The target was a MoaD/ThiS family protein from an Aerophobetes bacterium.

Target sequence: MPEVLVKFYAGLKEKIGKSEVAVKANNPKEAIDALKYKLGDNFSRWVLGKDGLIKDHYVFLVNEQIVNKENLNTKKLKEGDILHIFPPIAGG

Starting antibody Fv, numbered sequentially along each chain: VH: QVQLQQSGADLVRPGASVKLSCTASGFRLTIYFMHWVKQRPEQGLEWIGRINPRNGDTKYAPKFQDKATLTADTSSNTAYLQLSSLTSEDTAVYYCGRDFPKESWGQGTTLTVSS VL: DIVMTQSQKLMSTSVGDRVSITCKASQIVSFFVAWYQQKPGQSPKPLIYLAAFRATGVPDRFTGSGSGTDFTLTINNVQSDDLADYFCLQTVHNPWTFGAGTKLELK

Here is the predicted structure of the unmutated complex.
């Protein structure tokens, strides 16, 4: 499994207390699952809803490319890729 | 504390190649994409491309695909822009920059291509 | 290529004013717009990334807004140190493209 760097932004970075975390994952969905395991509630409470699904209006980039929520389990990751996680950007 | 120090001004002949450097201090290149930008008074700012120094992956603007080569040396914490087959159109100021969210730009390198 | 149009090439203002600099993309760029300040002889200084987030060290009187195709940089309580050129940049379509700039000067 490739190792990727996950970056957190804005209020999410502050809530998690880290700006980046390395995880091994084949796709962004697996990376999110690895973050749940590694960071526990410190990640899950801010990113996941009660249904276990990603909260509305989160934005994901692999390097510079937007990845829609329905494609998180199909987008292939390469060694050294960066996964960016942006929380809802309400008004700014 | 964070600083990108670019190589000094250069005067080169048409047809030659040049390699411009951008050395980081206060951070490691491995955690940021590095970008290169060309600026000419009449043409404005043009994005050349970016490199992921962690794995060497690059992306180029199409007009620079056959002109520019981006490399990085993580052991020296330095990014490089190589320009080939130089012409007078390559006379410009070249900037390196660290990717968002904590952007930082170098001071620029003036390249003059003259016979 | 996506054209980023800054319709006002020059804007005159006074200290203490509120100024809005606009940038229009020729295609949808979502939130992927950055703003830069540049003074003569200096490199561009980052102001805003992702349409609305302030870069490190940027005063809160600078705000970015917009999505899709229409973007605005607003400077509240203009200071003399804010007199510069301002550029937008879209960062979602290859090639990434800058606007031609808006010069802000004192009346």
């Amino acid at each position: 499994m490739p190792e990727v760097l996950v970056k957190f932004y804005a209020g999410l970075k502050e809530k998690i207390g880290k700006s980046e975390v390395a995880v091994k994952a084949n796709n962004p969905k697996e990376a999110i699952d690895a973050l749940k395991y590694k960071l526990g509630d410190n990640f899950s409470r801010w990113v996941l809803g009660k249904d276990g699904l990603i909260k509305d209006h989160y934005v994901f980039l692999v390097n510079e490319q937007i990845v829609n929520k329905e494609n998180l389990n199909t987008k292939k990751l390469k060694e050294g890729d960066i996964l960016h996680i942006f929380p809802p950007i309400a008004g700014g | 504390q964070v600083q990108l120090q670019q190589s000094g001004a250069d005067l080169v002949r048409p047809g030659a190649s040049v390699k411009l450097s951008c050395t980081a201090s206060g951070f490691r290149l491995t955690i940021y994409f590095m970008h290169w930008v060309k600026q000419r008074p009449e043409q404005g700012l043009e994005w050349i491309g970016r490199i992921n120094p962690r794995n060497g992956d690059t992306k180029y603007a199409p007009k620079f695909q056959d002109k520019a080569t981006l490399t990085a040396d993580t052991s020296s914490n330095t990014a490089y822009l190589q320009l080939s087959s130089l012409t007078s159109e390559d006379t410009a100021v070249y900037y390196c920059g660290r990717d968002f969210p904590k952007e930082s730009w170098g001071q620029g390198t003036t390249l003059t291509v003259s016979s | 290529d996506i054209v980023m149009t800054q319709s006002q090439k020059l804007m005159s203002t006074s200290v203490g004013d509120r100024v809005s600099i606009t940038c229009k993309a020729s295609q949808i760029v979502s939130f992927f717009v950055a703003w830069y300040q540049q003074k003569p002889g200096q490199s561009p200084k980052p102001l805003i990334y992702l349409a609305a987030f302030r870069a490190t060290g940027v005063p809160d009187r600078f705000t970015g807004s917009g999505s899709g195709t229409d973007f605005t940089l607003t400077i509240n309580n203009v200071q003399s140190d804010d007199l510069a050129d301002y550029f937008c940049l879209q960062t979602v379509h290859n090639p990434w493209t800058f606007g031609a700039g808006t010069k802000l000067e004192l009346k």

All structures and outcomes described here were predicted by a model, and none has been checked by experiment.

The first variant made the swap heavy-chain K102→F in CDR-H3, where the lysine had no lasting contact with the target. By the model, it was more likely to bind than the starting design, and it became the parent. The phenylalanine did not engage the target either, and the nearby heavy-chain P101 lost its contact with target Y9, so the contacts did not explain the gain. Trading a flexible, charged side chain for an aromatic one may have affected how the loop sat, but that was only a guess.

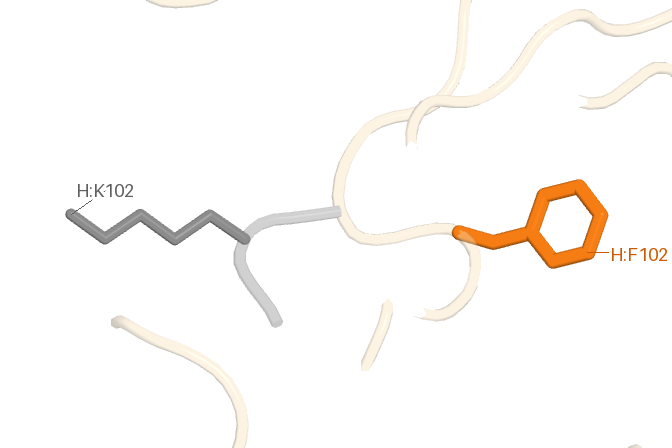
Heavy-chain K102→F is shown with the old binder laid onto the new pose, the old side chain gray and the new one orange; target residues, blue in these close-ups, are too distant to appear here. Each close-up shows one of several predicted models, with close polar atoms joined by dashes; the text follows the consensus of the predictions, so the two can differ.

Heavy-chain I31→H changed a CDR-H1 residue that rested against target L5 and made a backbone hydrogen bond to target K7, both in a strand. The predicted likelihood of binding rose, and the histidine was carried forward. It kept both interactions and added a hydrogen bond to target E20, on another strand. Histidine offers a flat ring that can lie against a leucine and nitrogens that can donate to a carboxylate. That combination probably suited a spot where greasy and acidic side chains lay close together.

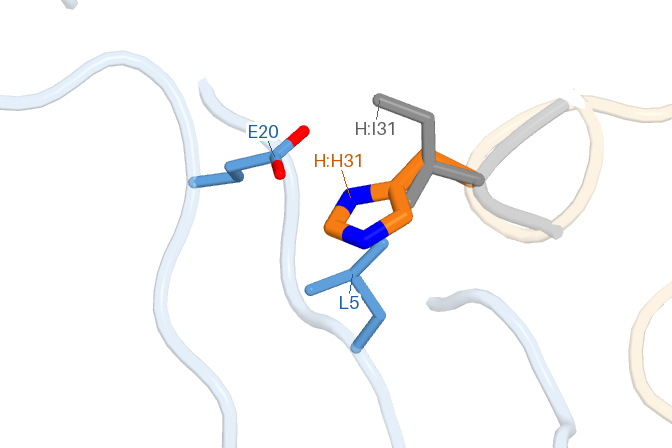
Heavy-chain I31→H is shown with target L5 and E20.

In CDR-L2, light-chain A52→S replaced an alanine that only grazed I89, in the target's C-terminal tail. The model found this variant about as likely to bind as the parent, which stayed in place. The serine brushed target I89 and A90, and its hydroxyl found no hydrogen-bond partner on the target. Elsewhere, heavy-chain N55 settled against target G80 and heavy-chain F100 against target Y9, with no evident benefit. One small residue seemed to serve as well as another at this edge of the interface.

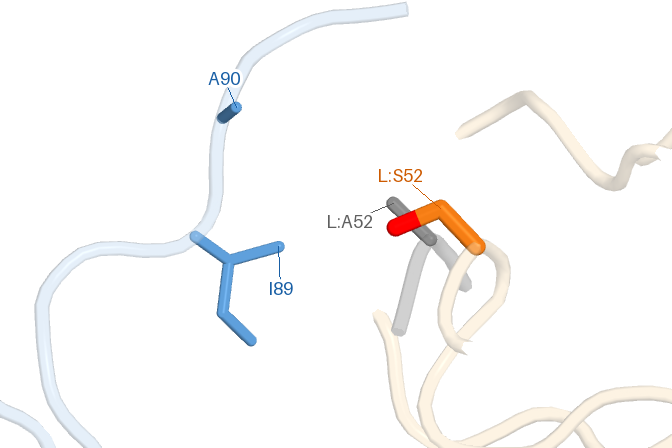
Light-chain A52→S is shown with target I89 and A90.

Heavy-chain H31→V took out the histidine that touched target L5 and made hydrogen bonds to target K7 and E20. Binding became less likely in the model, and the parent kept its histidine. Valine preserved the L5 contact and the backbone bond to K7, which needs no particular side chain, but it had nothing to offer E20. In this it resembled the original isoleucine, suggesting that a purely aliphatic residue met only part of what this site could use.

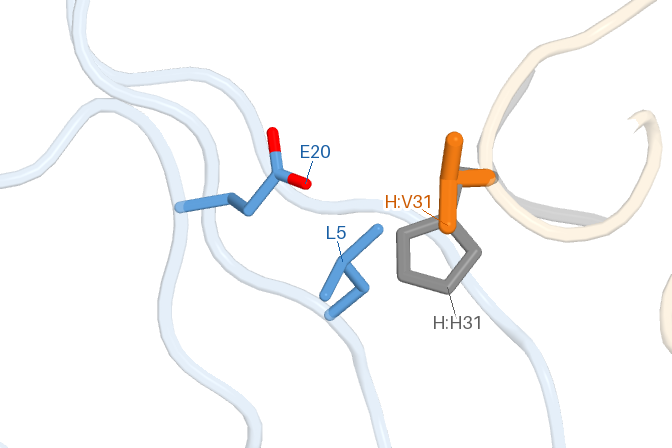
Heavy-chain H31→V is shown with target L5 and E20.

The next variant combined heavy-chain F33→K + light-chain A52→S. The CDR-H1 phenylalanine had lain against target N63 and I82, while the alanine had skimmed target I89. The modelled chance of binding was essentially unchanged, and neither swap was kept. The lysine gave up I82, formed a hydrogen bond to the backbone of N63, and lay along target E64 with a salt bridge to it. The serine still only skimmed I89.

The heavy-chain N55 and F100 contacts with target G80 and Y9 appeared again, but heavy-chain D57 lost its salt bridge to target K78. Since the serine had been neutral alone, the lysine's polar interactions may have roughly balanced what was given up.

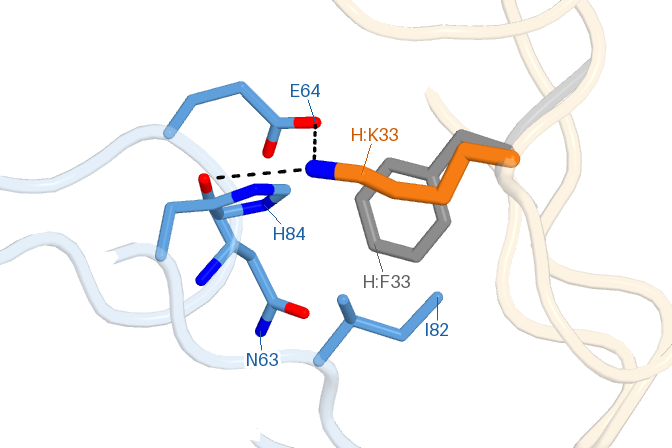
Heavy-chain F33→K is shown with target N63, E64, I82 and H84.

Light-chain F31→Y + F32→I altered neighboring CDR-L1 residues. F31 had touched target I89, and F32 had covered target L61 and I66, part of a hydrophobic patch. This variant was judged neither more nor less likely to bind, so the parent was retained. The tyrosine met target V59 in place of I89, and the smaller isoleucine lost L61 and made only glancing contact with I66. Either the patch tolerated thinner coverage or one swap made up for the other; the pair could not distinguish these readings.

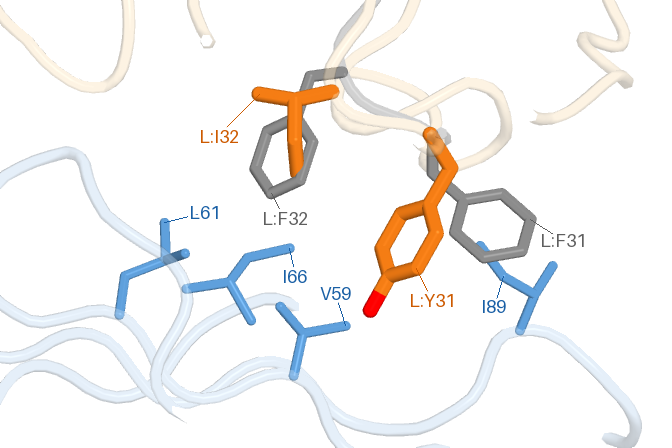
Light-chain F31→Y + F32→I is shown with target V59, L61, I66 and I89.

Light-chain F32→Y + L50→F enlarged two residues on the same hydrophobic face. F32 had contacted target L61 and I66, and L50, in CDR-L2, had leaned on target F86. By the model, the result was far less likely to bind, and it was discarded. The tyrosine held I66 but not L61. The new phenylalanine reached target V59, F86 and I89, while light-chain F53 lost its own contact with I89 and heavy-chain N55 gained one with target G80.

The larger ring at position 50 thus touched more of the target in a poorer design. Crowding among the light-chain aromatics was a plausible cause, though this variant alone could not divide the blame between the swaps.

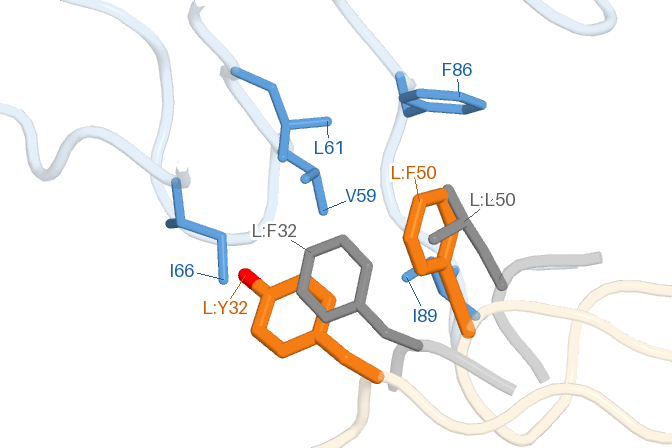
Light-chain F32→Y + L50→F is shown with target V59, L61, I66, F86 and I89.

Light-chain Y49→Q changed a framework residue just before CDR-L2, whose ring sat against target F86. The prediction for binding hardly moved, and the tyrosine stayed. Glutamine made only faint contact with F86. That target residue was also attended by light-chain L50 and heavy-chain F100, which may have made the tyrosine's share dispensable.

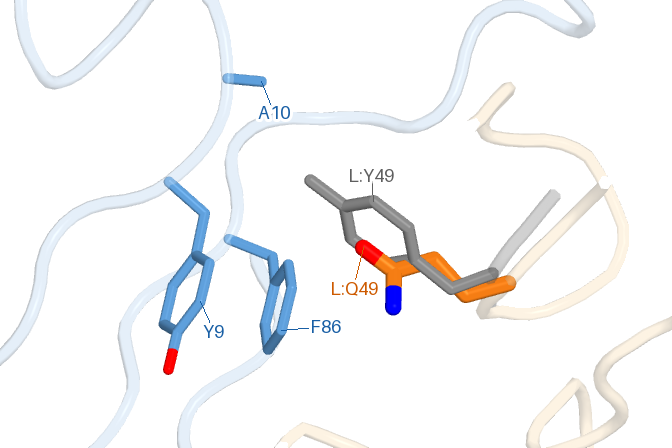
Light-chain Y49→Q is shown with target Y9, A10 and F86.

Heavy-chain R28→H + H31→N placed two swaps in CDR-H1. The arginine had no persistent target contact, whereas the histidine engaged target L5, K7 and E20. The model rated the pair less likely to bind than the parent, and it was dropped. The new histidine at position 28 stayed clear of the target, and the asparagine reproduced the old interactions, including the hydrogen bond to E20.

The contacts therefore gave no explanation. The histidine ring at position 31 may have fitted better than an amide, or the arginine's charge may have helped from a distance. In either case, keeping a hydrogen bond to E20 was not enough to protect this variant.

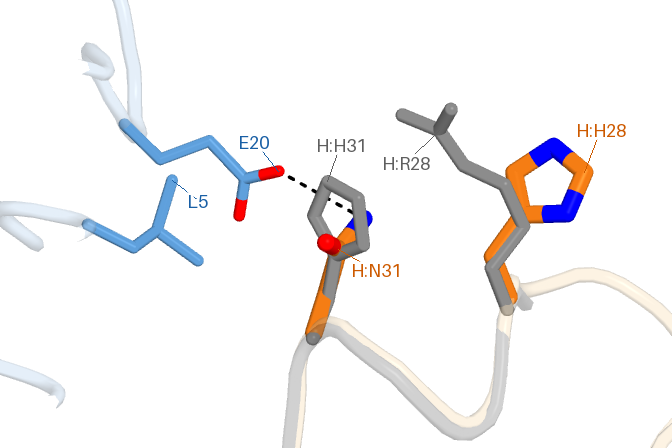
Heavy-chain R28→H + H31→N is shown with target L5 and E20.

Also in CDR-H1, heavy-chain Y32→H replaced a tyrosine that lay against target K7. The variant came out about equally likely to bind in the model and was not adopted. Histidine made a hydrogen bond to K7 in place of that packing, and heavy-chain N55 again picked up target G80. A lysine has both a hydrocarbon stem and a charged tip, so the two rings may have been comparable ways of meeting it.

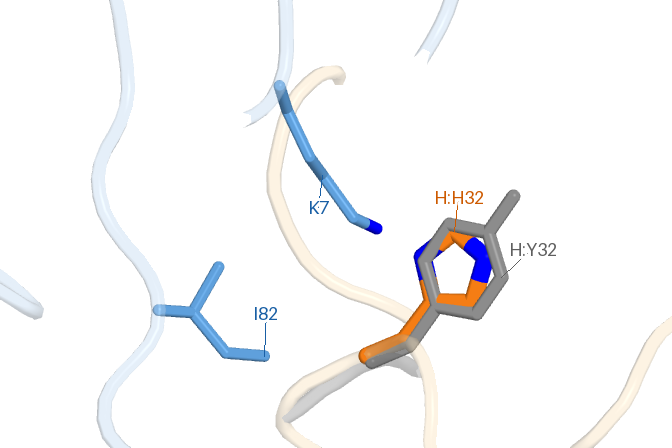
Heavy-chain Y32→H is shown with target K7 and I82.

Heavy-chain K59→R exchanged one basic residue for another in CDR-H2, where the lysine formed a salt bridge with target E64. There was no clear change in the predicted likelihood of binding, and the parent stood. The arginine made only marginal contact with E64. Because heavy-chain R50 also paired with that glutamate, a close salt bridge from position 59 may have been optional as long as the surroundings stayed positive.

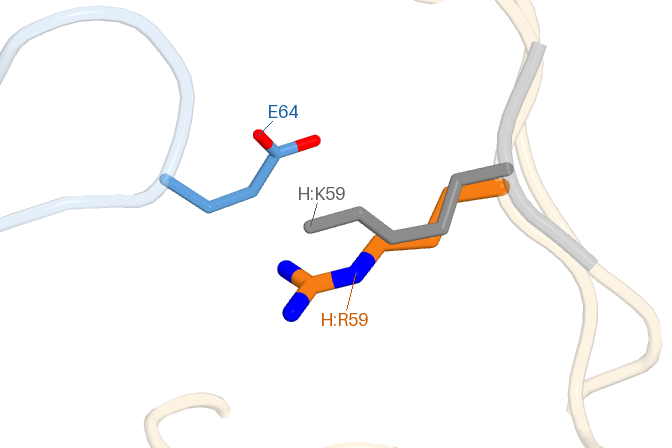
Heavy-chain K59→R is shown with target E64.

Light-chain F32→Y was then tried alone, adding a hydroxyl to the ring that covered target L61 and I66. This made the design less likely to bind, according to the model, and phenylalanine was retained. As before, the tyrosine touched I66 and lost L61. That loss was unlikely to be the whole reason, since isoleucine had also lost L61 in a neutral variant, albeit alongside another swap. More probably, the hydroxyl added bulk and polarity where a nonpolar surface could not accommodate them.

The decline was smaller than that of light-chain F32→Y + L50→F on the same parent, which implied that L50→F had added harm in that pairing.

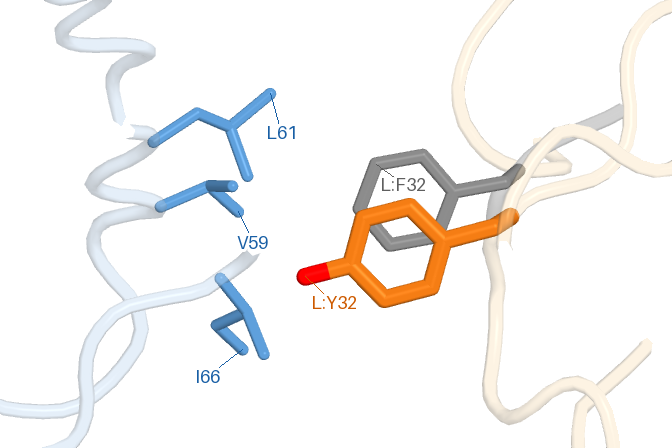
Light-chain F32→Y is shown with target V59, L61 and I66.

Heavy-chain F33→K + light-chain A52→G again replaced the phenylalanine lying on target N63 and I82, this time also removing the methyl group near target I89. The model considered this variant more likely to bind, and it became the parent with both swaps. The lysine lay along target N63 and E64, with a hydrogen bond to the N63 backbone and a salt bridge to E64, and it now also formed a hydrogen bond to target H84. Glycine remained in light contact with I89. Heavy-chain N55 and F100 gained their contacts with target G80 and Y9.

Unlike in the pairing with serine, the lysine reached H84 and the salt bridge from heavy-chain D57 to target K78 survived. A well-seated lysine plausibly suited this polar site, and glycine may have eased the backbone of CDR-L2. Neither swap was tried alone, so the gain belonged to the pair.

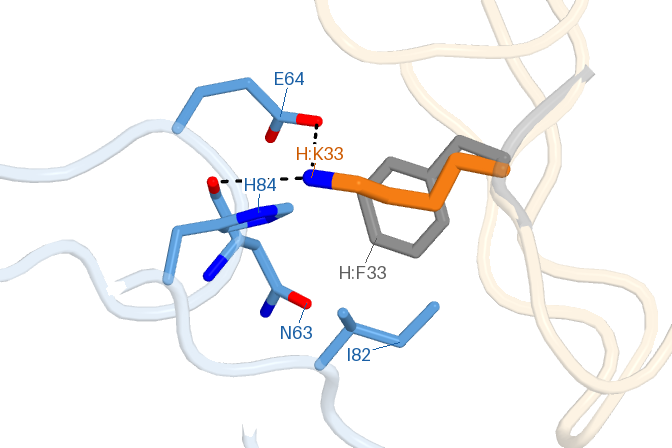
Heavy-chain F33→K is shown with target N63, E64, I82 and H84.

Light-chain H93→Y changed a CDR-L3 residue that had no regular contact with the target. Binding was predicted to be about as likely as before, and the swap was left behind. The tyrosine likewise stayed off the target, although light-chain F31 gained a contact with target I89. Position 93 appeared to lie outside the working interface.

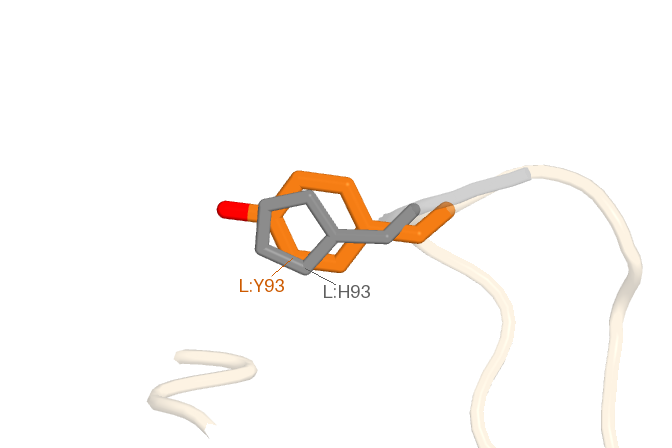
Light-chain H93→Y is shown with no target residue near enough to be drawn.

Heavy-chain K33→R replaced the lysine that engaged target N63, E64 and H84. The modelled likelihood of binding fell, so lysine remained. Arginine kept the contact and backbone hydrogen bond with N63, as well as the salt bridge to E64, but it no longer lay along E64 or bonded to H84. Positive charge alone was apparently insufficient. The compact ammonium group of lysine probably fitted among these partners better than a broad, flat guanidinium.

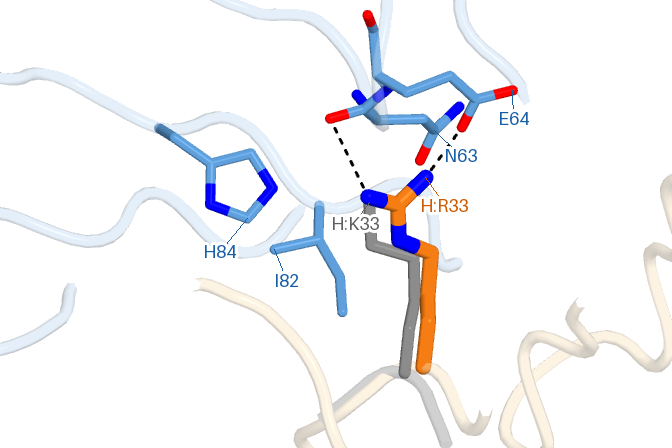
Heavy-chain K33→R is shown with target N63, E64, I82 and H84.

Heavy-chain K59→E reversed the charge of a residue that formed a salt bridge with target E64. The variant was less likely to bind by the model's estimate and was set aside. The glutamate made no stable contact with the target, and its neighbors shifted. Heavy-chain K33 lost its hydrogen bonds to target H84 and the N63 backbone, bonding to N63 in another way, while heavy-chain F100 lost target Y9 and met E64. Since arginine had been tolerated at position 59 with little direct contact, the likely problem was a negative charge placed beside E64, which unsettled the surrounding network.

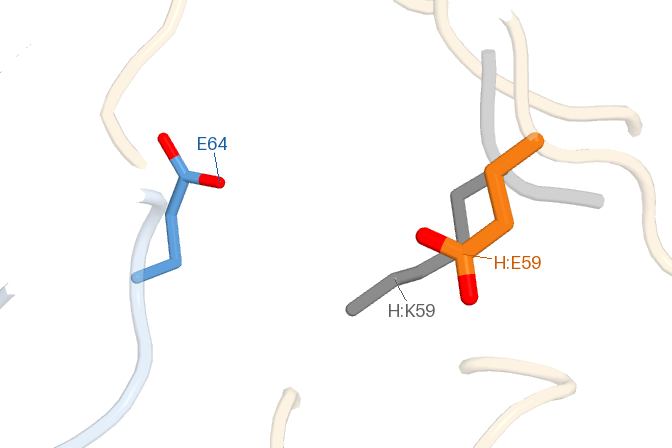
Heavy-chain K59→E is shown with target E64.

Heavy-chain H31→V + K33→F made both CDR-H1 positions hydrophobic. The histidine had engaged target L5, K7 and E20, and the lysine target N63, E64 and H84. The model put this variant far below the parent in likelihood of binding, and neither swap was taken up. Valine kept only the backbone hydrogen bond to K7. Phenylalanine returned to N63 and I82, without the lysine's polar bonds. Across the interface, light-chain F32 lost target V59 and light-chain F53 lost target P87.

H31→V alone had caused a smaller decline on an earlier parent. The larger drop was consistent with a contribution from the lysine as well, though the different parents made that comparison indirect.

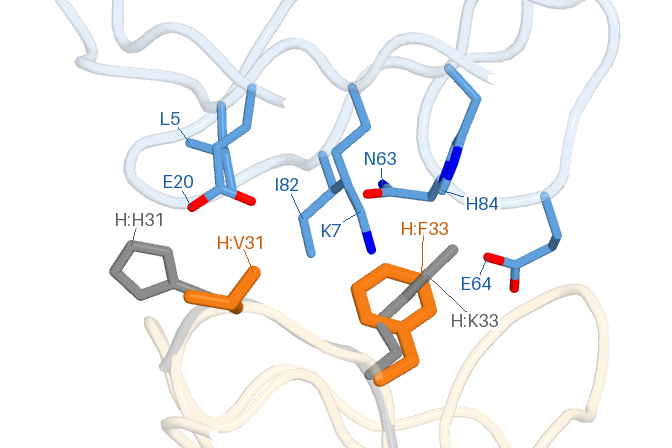
Heavy-chain H31→V + K33→F is shown with target L5, K7, E20, N63, E64, I82 and H84.

The best design overall carried heavy-chain I31→H + F33→K + K102→F + light-chain A52→G. By the model, it was far more likely to bind than the starting antibody, although confidence in its predicted interface was only moderate.

Final design: VH: QVQLQQSGADLVRPGASVKLSCTASGFRLTHYKMHWVKQRPEQGLEWIGRINPRNGDTKYAPKFQDKATLTADTSSNTAYLQLSSLTSEDTAVYYCGRDFPFESWGQGTTLTVSS VL: DIVMTQSQKLMSTSVGDRVSITCKASQIVSFFVAWYQQKPGQSPKPLIYLAGFRATGVPDRFTGSGSGTDFTLTINNVQSDDLADYFCLQTVHNPWTFGAGTKLELK

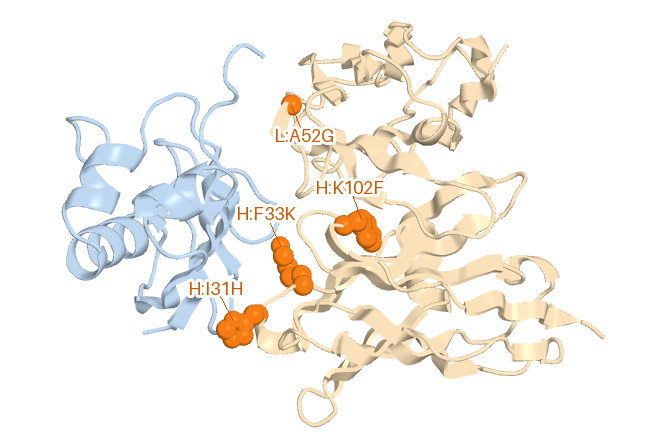
The whole final complex is shown with the target pale blue, the binder pale orange and the side chains that differ from the start as orange spheres.

On the polar side of this target, the predictions favored carefully matched heavy-chain residues. Histidine was preferred at position 31, where it could both lie against target L5 and bond to E20. Lysine was preferred at position 33, reaching target N63, E64 and H84, with heavy-chain R50 and a basic residue at position 59 completing the positive surroundings of E64. The rest of CDR-H2 was never varied, but in the final model it paired heavy-chain R54 with target E3 and heavy-chain D57 with target K78, while heavy-chain N52 and N55 bonded to the target backbone at G80 and E79.

On the hydrophobic side, the predictions favored nonpolar residues without extra bulk. Light-chain F32 covered target V59, L61 and I66, and light-chain L50 met target F86. Two unvaried rings completed this face: heavy-chain F100 on target Y9, L61 and F86, and light-chain F53 on target A10 and the P87 to I89 stretch. Heavy-chain F102 and light-chain G52, the latter alongside heavy-chain K33, were worth keeping even though their own contacts explained little. Heavy-chain position 32 and light-chain positions 49 and 93 tolerated the swaps tried.

The choices that the predictions disfavored were an aliphatic residue at heavy-chain 31, arginine at heavy-chain 33, an acid at heavy-chain 59 beside target E64, and tyrosine at light-chain 32, especially together with phenylalanine at light-chain 50.